# Substitutions in a nanobody against a Cyclobacteriaceae sigma factor

The target was a sigma-70 family RNA polymerase sigma factor from Cyclobacteriaceae.

Target sequence: MQDLQNSREFENPFSFSKDNGHLADDASIWNLFKSGNESAFIKIYESNFDRLYAYGLRITKDKDLVKDSIQDLFIELRKGRNNLGNTDNIKFYLFKCLKRKIIKESGKWYSNLEDINDNYFFSFNFSHEHHLINRQIDEEQVMKLDLAVKKLSPRKKEVIYYFFYEGLSYQQIQEIMGLENIKSARNLIYKALDFLREVLK

Starting nanobody, numbered sequentially: EVQLQASGGGLVQPGGSLRLSCAASGINNPPPGMSWYRQAPGKQREVVATILLFVLINYQDSVEGRFTISRDMAKNTVYLQMNSLKPEDTAVYFCNAGLGPSEKDGYWGQGTQVTVSS

Structure prediction before any mutation:
Amino acid sequence: MQDLQNSREFENPFSFSKDNGHLADDASIWNLFKSGNESAFIKIYESNFDRLYAYGLRITKDKDLVKDSIQDLFIELRKGRNNLGNTDNIKFYLFKCLKRKIIKESGKWYSNLEDINDNYFFSFNFSHEHHLINRQIDEEQVMKLDLAVKKLSPRKKEVIYYFFYEGLSYQQIQEIMGLENIKSARNLIYKALDFLREVLK
Amino acid sequence: EVQLQASGGGLVQPGGSLRLSCAASGINNPPPGMSWYRQAPGKQREVVATILLFVLINYQDSVEGRFTISRDMAKNTVYLQMNSLKPEDTAVYFCNAGLGPSEKDGYWGQGTQVTVSS
């Protein structure tokens, strides 16, 4: 008897950072998709939908907006596949596309307001992640950390999530967050950790 | 494939010091959580120290004040500095990386033996 759940075999124990194991070779699967292979398209969609949905809900509370944005993303990818650039990291490519699409749609009514970064939202509920990260720390200390994390600015929450839970490189973090340079990504991580350390003192 | 390797154990006299290292390979970034465990002969494996996001540190009561856990983000390595060692600290020491959403038990490193005797 075959167990389809074995298809998630070899997942990284650090949250989502190694999920690319579902795809045999991202560059190869991506090239097949670009050439018109419908099975490759379906595989990309099915392998990434749940992760994209969870990620989108960190950026907005609007579940329908997230679902519609994912649908539109894949429709646009399929229609324009002949003109897409290369990638060897499909998950990261899709995160960038989804984030851009959600921010554009959520800011549509307020496009003439202040910088969208001033109203930026990013959800990181540490008590939820604690169950999945480390069961050895007592619950009271986890709640203190969760409260401290909630006090982080949205940008600091976002960078902690990308670096520790998605395993993105400094270059990838710079790209998805629109930071000036790679040093800015590293500095933002250190500032977030310093803030947490100070609050938990 | 994620691999954890604990090292730095050895034979030391009571009152001595050792520094254990746990290096993670097969991942690009430090895991969000890391723990040290130990298992003495005939005893159950027990948590010794845990560090989460460089900021939340928890120690077993029997080692607090003597052991220090730390991380090096650039080297993707966690350390356990063990001072004022006692014969009761004799055990195999293991490192564990925290769980992802899909994992129940996390990843375990190979152990390193610490022996404290005169």
């Amino acid at each position: 008897m075959q167990d389809l759940q074995n298809s998630r075999e070899f997942e990284n124990p650090f949250s989502f950072s190694k999920d690319n194991g579902h795809l045999a070779d991202d560059a190869s699967i991506w090239n097949l998709f670009k050439s018109g292979n419908e099975s490759a398209f379906i595989k990309i969609y099915e392998s990434n939908f749940d992760r994209l949905y969870a990620y989108g809900l960190r950026i907005t509370k609007d579940k329908d907006l997230v679902k519609d944005s994912i649908q539109d993303l894949f429709i646009e990818l399929r229609k324009g596949r002949n003109n897409l650039g290369n990638t060897d990291n499909i998950k990261f490519y899709l995160f960038k596309c989804l984030k851009r699409k959600i921010i554009k749609e959520s800011g549509k009514w307020y496009s003439n307001l202040e910088d969208i970064n001033d109203n930026y939202f990013f959800s990181f509920n540490f008590s939820h992640e604690h169950h999945l990260i480390n069961r050895q720390i007592d619950e009271e200390q986890v709640m203190k950390l969760d409260l401290a994390v909630k006090k982080l600015s949205p940008r600091k929450k976002e960078v902690i999530y990308y670096f520790f839970y998605e395993g993105l490189s400094y270059q990838q973090i710079q790209e998805i967050m629109g930071l000036e340079n790679i040093k800015s990504a590293r500095n933002l991580i250190y500032k977030a950790l310093d803030f947490l350390r100070e609050v938990l003192k | 494939e994620v691999q954890l390797q604990a090292s730095g154990g050895g034979l030391v006299q009571p009152g001595g010091s050792l520094r254990l290292s746990c290096a993670a390979s097969g991942i690009n970034n430090p895991p969000p959580g890391m723990s040290w465990y130990r298992q003495a002969p005939g005893k159950q494996r027990e948590v010794v120290a845990t560090i989460l996001l460089f900021v939340l540190i928890n120690y077993q009561d029997s080692v607090e004040g003597r052991f220090t856990i730390s991380r090096d983000m650039a080297k993707n390595t966690v350390y356990l500095q063990m001072n004022s060692l006692k014969p009761e600290d004799t055990a195999v020491y293991f490192c564990n990386a925290g769980l992802g959403p899909s994992e129940k038990d996390g990843y375990w490193g190979q152990g390193t033996q610490v022996t404290v005797s005169s």

All structures and binding outcomes here came from computation, and none was measured.

## CDR3 and CDR1

With glutamate 103 to serine in CDR3, the binder's predicted hold on the target tightened. Neither residue touched the target steadily, so the contacts did not explain the gain, although the pose shifted. This mutant became the current lead.

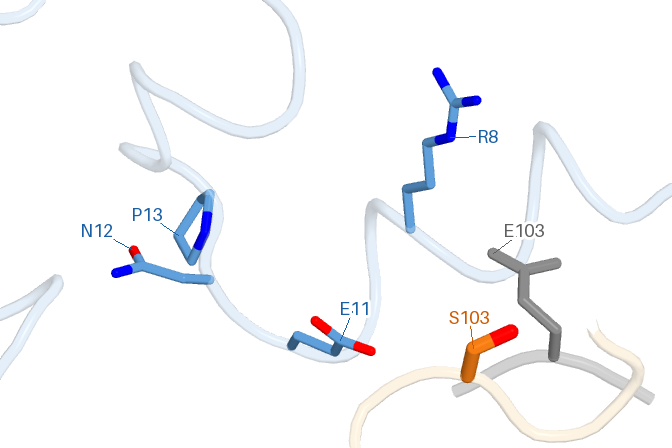
Glutamate 103 to serine near target Glu11 and Asn12, with the old side chain gray, the new one orange and target residues blue. These views use one predicted model apiece and draw its polar contacts as dashes; the description keeps to bonds found in a majority of the models.

Glycine 33 to aspartate in CDR1, with glycine 106 to asparagine in CDR3, appeared severely detrimental to predicted binding. Gly33 had grazed target His130, Gly106 had no lasting contact, and the mutant could not be placed reliably. Glycine fits tight spaces and unusual backbone angles, which either site may have required. The current lead stayed.

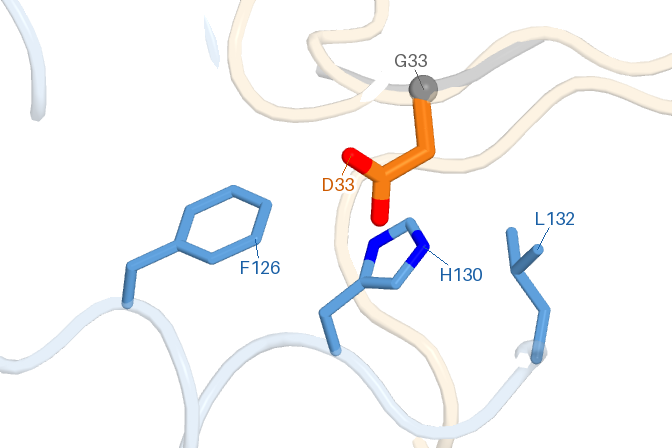
Glycine 33 to aspartate, laid onto the earlier pose, with target Phe126, His130 and Leu132.

The binder's CDR3 was altered by proline 101 to leucine, serine 102 to arginine and lysine 104 to arginine. Its modelled grip was thereby tightened. Leu101 lay against target Glu129 as the proline had, Arg102 found no steady partner, and Arg104 brushed target Leu132. In the shifted pose, binder Pro32 reached target His130. Removing a proline may have let the loop settle differently, but no substitution could be credited alone. All three entered the current lead.

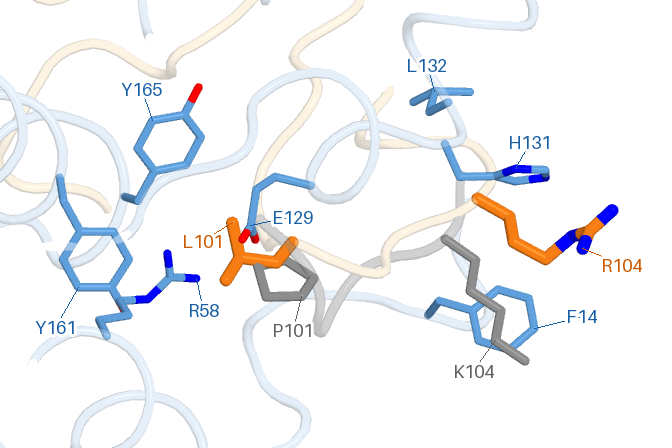
Proline 101 to leucine and lysine 104 to arginine, with target Glu129, His131 and Leu132.

## The CDR2 hydrophobic patch and its surroundings

Serine 35 to asparagine in CDR1, leucine 53 to threonine in CDR2 and leucine 101 to isoleucine together seemed to hurt predicted binding badly. No reliable pose emerged. Ser35 had made no steady contact and Leu101 had met target Glu129, while Leu53 had nestled among target Phe126, Leu145 and Phe164. A small, polar threonine plausibly suited those oily neighbours poorly, though the other substitutions may have contributed. The mutant was dropped.

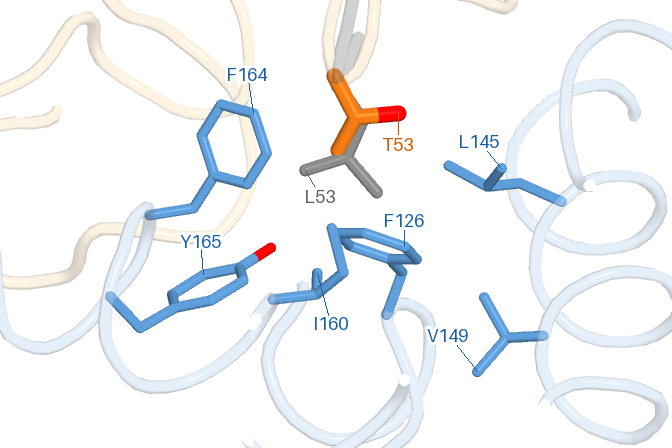
Leucine 53 to threonine, with target Phe126, Leu145 and Phe164.

Within the binder, changing leucine 53 to isoleucine and phenylalanine 54 to tryptophan sharply decreased its predicted affinity. Ile53 kept the leucine's partners, and Trp54 extended beyond target Phe164 to Phe163, Tyr190 and Leu193. However, the pose moved, and binder Asn29, Pro30 and Pro32 lost their packing against target Gly167, Phe163 and His130, respectively. The larger ring may have gained its contacts at CDR1's expense. Neither substitution was kept.

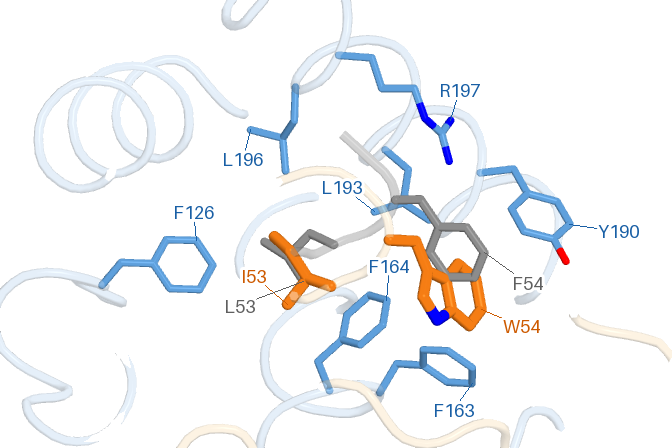
Leucine 53 to isoleucine and phenylalanine 54 to tryptophan, with target Phe163, Phe164, Tyr190 and Leu193.

With leucine 52 to asparagine in CDR2 and glycine 98 to alanine in CDR3, the computed hold loosened greatly. Leu52 had rested on target Phe126 and Leu145, whereas Asn52 met only Ile137. Position 98 remained without a steady partner, and binder Asn29 lost its hydrogen bond to the backbone of target Phe163. An amide was probably a poor replacement on this nonpolar surface. The current lead stood.

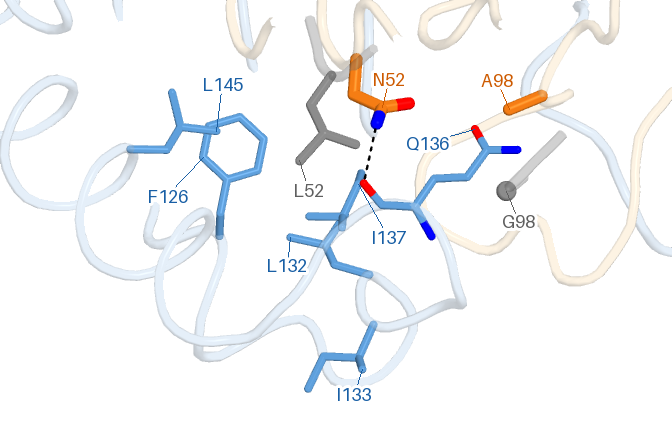
Leucine 52 to asparagine and glycine 98 to alanine, with target Phe126, Ile137 and Leu145.

## The CDR1 prolines and the flanks of CDR3

Proline 30 to serine and proline 32 to alanine in CDR1, with asparagine 58 to glycine in CDR2, appeared detrimental to modelled binding. Ser30 still met target Phe163, but Ala32 kept only Phe164, giving up His130 and Tyr165. Gly58 lost the asparagine's hydrogen bond to target Gln141, and binder Leu52 left target Phe126 and Leu145. New hydrogen bonds to target Gln136 apparently did not compensate, and the mutant was set aside.

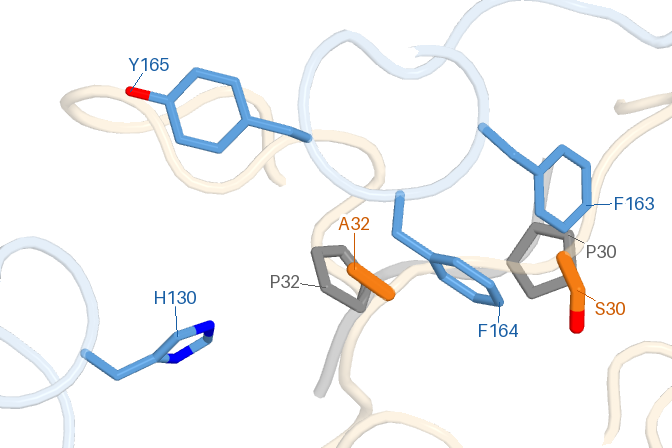
Proline 30 to serine and proline 32 to alanine, with target His130, Phe163, Phe164 and Tyr165.

The binder was altered by proline 30 to serine and, in CDR3, tyrosine 107 to phenylalanine. Its predicted grip was thereby greatly loosened. Ser30 left target Phe163 and only skimmed Phe164, while Phe107 lost the tyrosine's faint contact with target Asn12. Both Ser30 mutants had now fared worse, suggesting that proline's rigidity helped position CDR1, though neither isolated it. The current lead was retained.

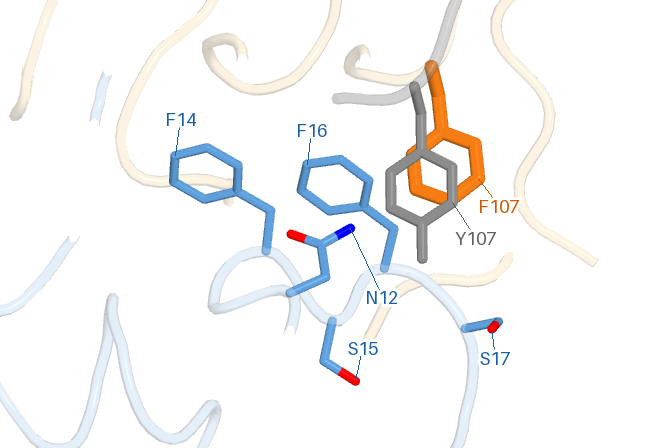
Tyrosine 107 to phenylalanine, with target Asn12, Phe14 and Phe16.

Glycine 100 to asparagine with aspartate 105 to arginine, both in CDR3, seemed to help predicted binding. Where Gly100 had lacked a steady partner, Asn100 made a backbone hydrogen bond to target Asn12 and leaned on Glu166. The charge reversal at 105 exchanged a salt bridge with target Arg135 for one with Glu9. Binder Leu101 gained packing against target Phe126 and backbone pairing with Phe164, while CDR1 shed some contacts. The pair probably reseated CDR3 along the target's acidic N-terminal segment, and this mutant became the current lead.

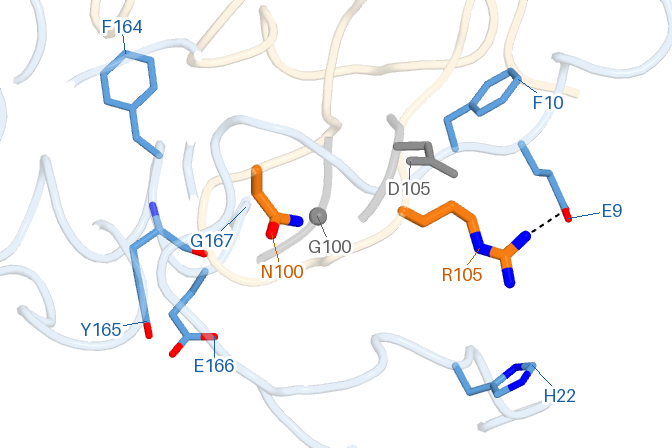
Glycine 100 to asparagine and aspartate 105 to arginine, with the old binder laid onto the new pose beside target Glu9, Phe10 and Glu166.

Within the binder, changing leucine 53 to isoleucine and glycine 98 to arginine decreased its expected affinity. Ile53 added target Phe126 to Leu145 and Phe164. Gly98 had lain lightly against target Asn12 and Phe14, but Arg98 grazed His131 and Leu132 instead. Binder Leu101 moved to that same region, and Leu56 lost target Leu145 and Leu200. The long arginine may have displaced CDR3. Both substitutions were discarded.

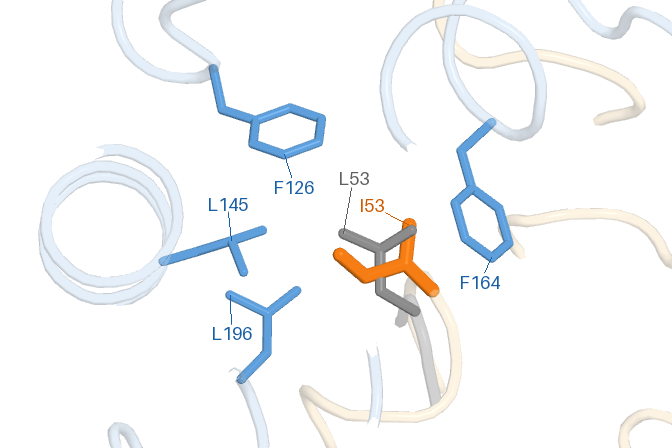
Leucine 53 to isoleucine, with target Phe126, Leu145 and Phe164.

## The middle of CDR3 and neighbouring loops

With valine 55 to leucine in CDR2 and arginine 102 to lysine, the predicted hold loosened. Leu55 kept the valine's contacts with target Leu196, Arg197 and Leu200. In the current lead, Arg102 formed salt bridges with target Asp19 and Glu166 and a backbone hydrogen bond to Ser15, despite the like charge of nearby target Arg51. Lys102 kept Glu166 but lost Asp19 and Ser15. Arginine's broad guanidinium group probably spanned these partners better. The mutant was not adopted.

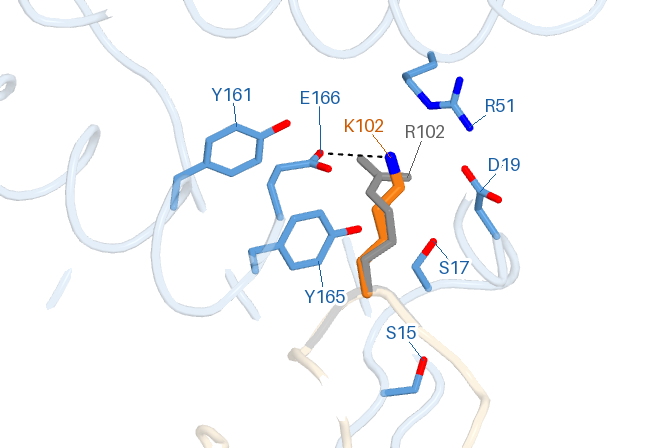
Arginine 102 to lysine, with target Ser15, Asp19, Arg51 and Glu166.

Leucine 53 to isoleucine, phenylalanine 54 to tryptophan and serine 103 to threonine together appeared detrimental to computed binding. Ile53 added target Phe126, and Trp54 kept Phe164 and Leu193 while gaining a backbone hydrogen bond to Arg197. Thr103, however, lost the serine's backbone hydrogen bonds to target Asn12 and Ser15, perhaps because branching disturbed the loop. Binder Val55 and Leu56 also lost packing. The current lead stayed.

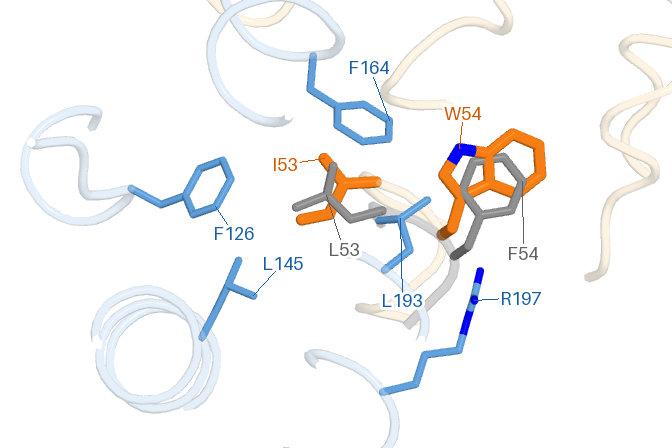
Leucine 53 to isoleucine and phenylalanine 54 to tryptophan, with target Phe164, Leu193 and Arg197.

The binder was altered by glycine 33 to alanine and arginine 102 to lysine. Its modelled grip was thereby loosened. Position 33 traded a faint contact with target Phe14 for one with Gln136. Lys102 again missed target Asp19 and Ser15, and this time also lost backbone pairing with Tyr165. The repetition pointed to the lysine without proving it responsible. Neither substitution was carried forward.

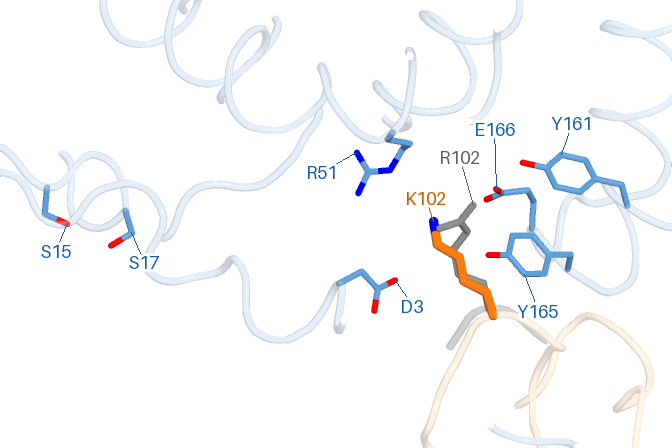
Arginine 102 to lysine, with target Ser15, Arg51, Tyr165 and Glu166.

Leucine 101 to tyrosine with arginine 102 to tryptophan seemed to hurt predicted binding severely. Leu101 had sat among target Phe14, Phe16, Phe126, Phe164 and Tyr165, secured by backbone hydrogen bonds, whereas Tyr101 met only Leu132. Trp102 lost the arginine's salt bridges and merely brushed target Asn12. The bulky rings apparently could not occupy this site, and the mutant was dropped.

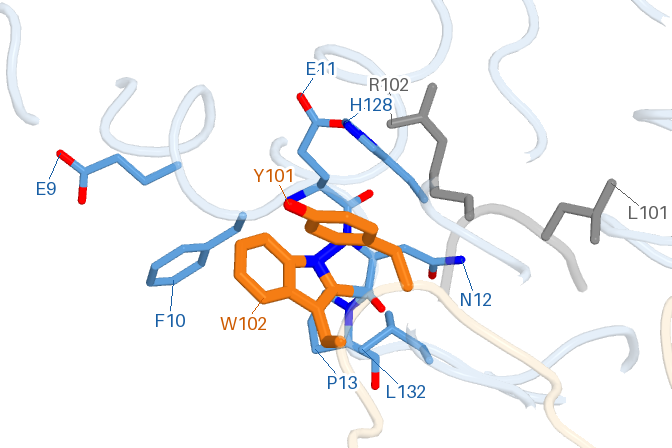
Leucine 101 to tyrosine and arginine 102 to tryptophan, with the old binder laid onto the new pose beside target Asn12 and Leu132.

## CDR2 and the polar contacts around it

Within the binder, changing serine 35 to glycine and leucine 52 to phenylalanine decreased its predicted affinity. Gly35 gave up the serine's hydrogen bond to target Gln136. Phe52 added target Phe16 and Leu145 to Phe14 and Ile137, but binder Thr50 lost Ile137. The wider hydrophobic contact may not have repaid those losses. The current lead remained.

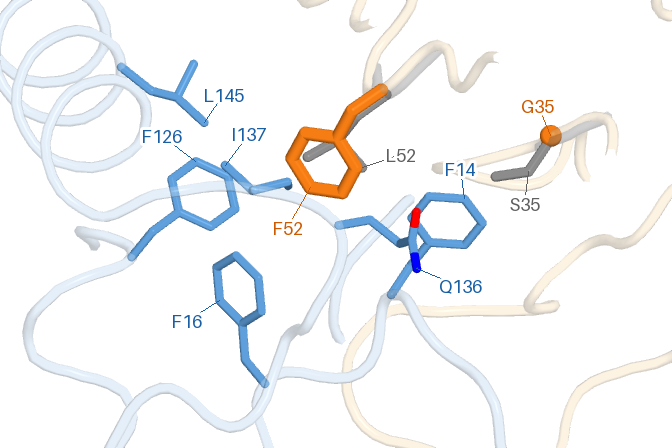
Serine 35 to glycine and leucine 52 to phenylalanine, with target Phe14, Phe16, Gln136 and Ile137.

With asparagine 29 to isoleucine in CDR1, leucine 52 to lysine and arginine 105 to leucine, the expected hold loosened drastically. No dependable pose was found. Asn29 had hydrogen-bonded to the backbone of target Gly167 and Leu168, Leu52 had covered target Phe14 and Ile137, and Arg105 had paired with target Glu9. Each replacement reversed the local chemistry, so any could have been responsible. None was kept.

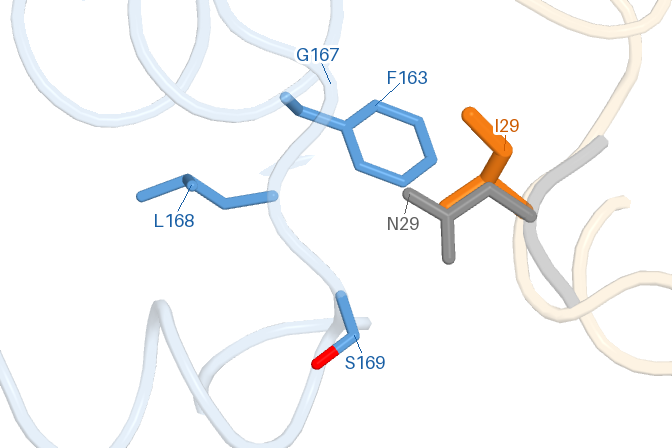
Asparagine 29 to isoleucine, with target Phe163, Gly167 and Leu168.

Leucine 53 to isoleucine, on its own, appeared detrimental to predicted binding. Both residues packed against target Leu145 and Phe164, so the contacts offered no explanation. Branching next to the backbone, shared by isoleucine and the earlier threonine, may have suited this position poorly. Leucine stayed.

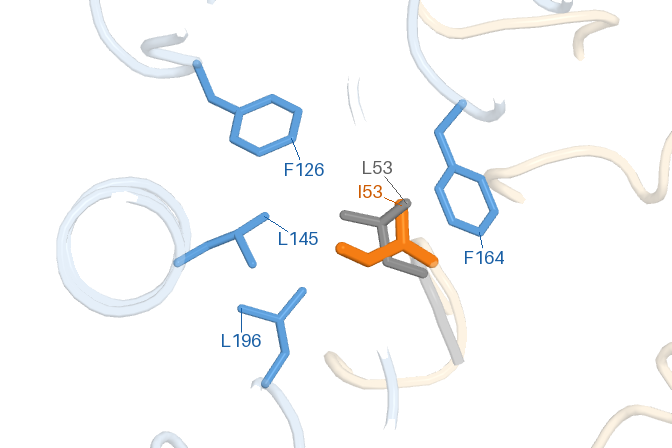
Leucine 53 to isoleucine, with target Phe126, Leu145, Phe164 and Leu196.

## The resulting design and the target's preferences

The best design carried Asn100, Leu101, Arg102, Ser103, Arg104 and Arg105, all in CDR3. It was predicted to bind far better than the starting nanobody, with a moderately confident interface.

Final sequence: EVQLQASGGGLVQPGGSLRLSCAASGINNPPPGMSWYRQAPGKQREVVATILLFVLINYQDSVEGRFTISRDMAKNTVYLQMNSLKPEDTAVYFCNAGLNLRSRRGYWGQGTQVTVSS

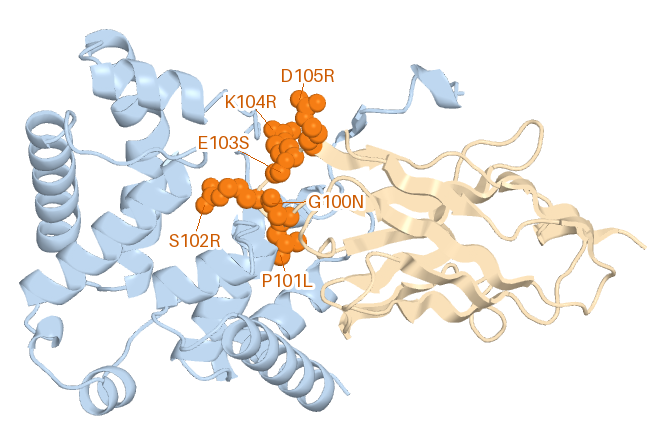
The whole final complex, with the target pale blue, the binder pale orange and side chains differing from the start as orange spheres.

The predictions favored a basic CDR3 running along the target's N-terminal segment. Binder Arg102 paired with target Asp19 and Glu166, Arg104 with Glu11, and Arg105 with Glu9. Binder Asn100, Ser103 and Gly106 added backbone hydrogen bonds, and Leu101 filled the target's aromatic cluster around Phe14, Phe16 and Phe164.

They also favored keeping the binder's hydrophobic CDR2 run of Leu52, Leu53, Phe54, Val55 and Leu56, which covered target Ile137, Leu145, Phe164, Leu193 and Leu200. In CDR1, they favored prolines at 30 and 32 against target Phe163 and Phe164, with hydrogen-bonding side chains at 29 and 35 for the target's Gly167–Leu168 backbone and Gln136.

The computed outcomes argued against polar residues at binder positions 52 and 53, larger rings at 52, 54, 101 and 102, lysine at 102, and replacing glycines 33 and 98. Those warnings came from combined substitutions, and only isoleucine at 53 was unfavorable in isolation. Extra contacts at one residue often came with losses elsewhere, so the predictions favored side chains that let all three loops stay seated together.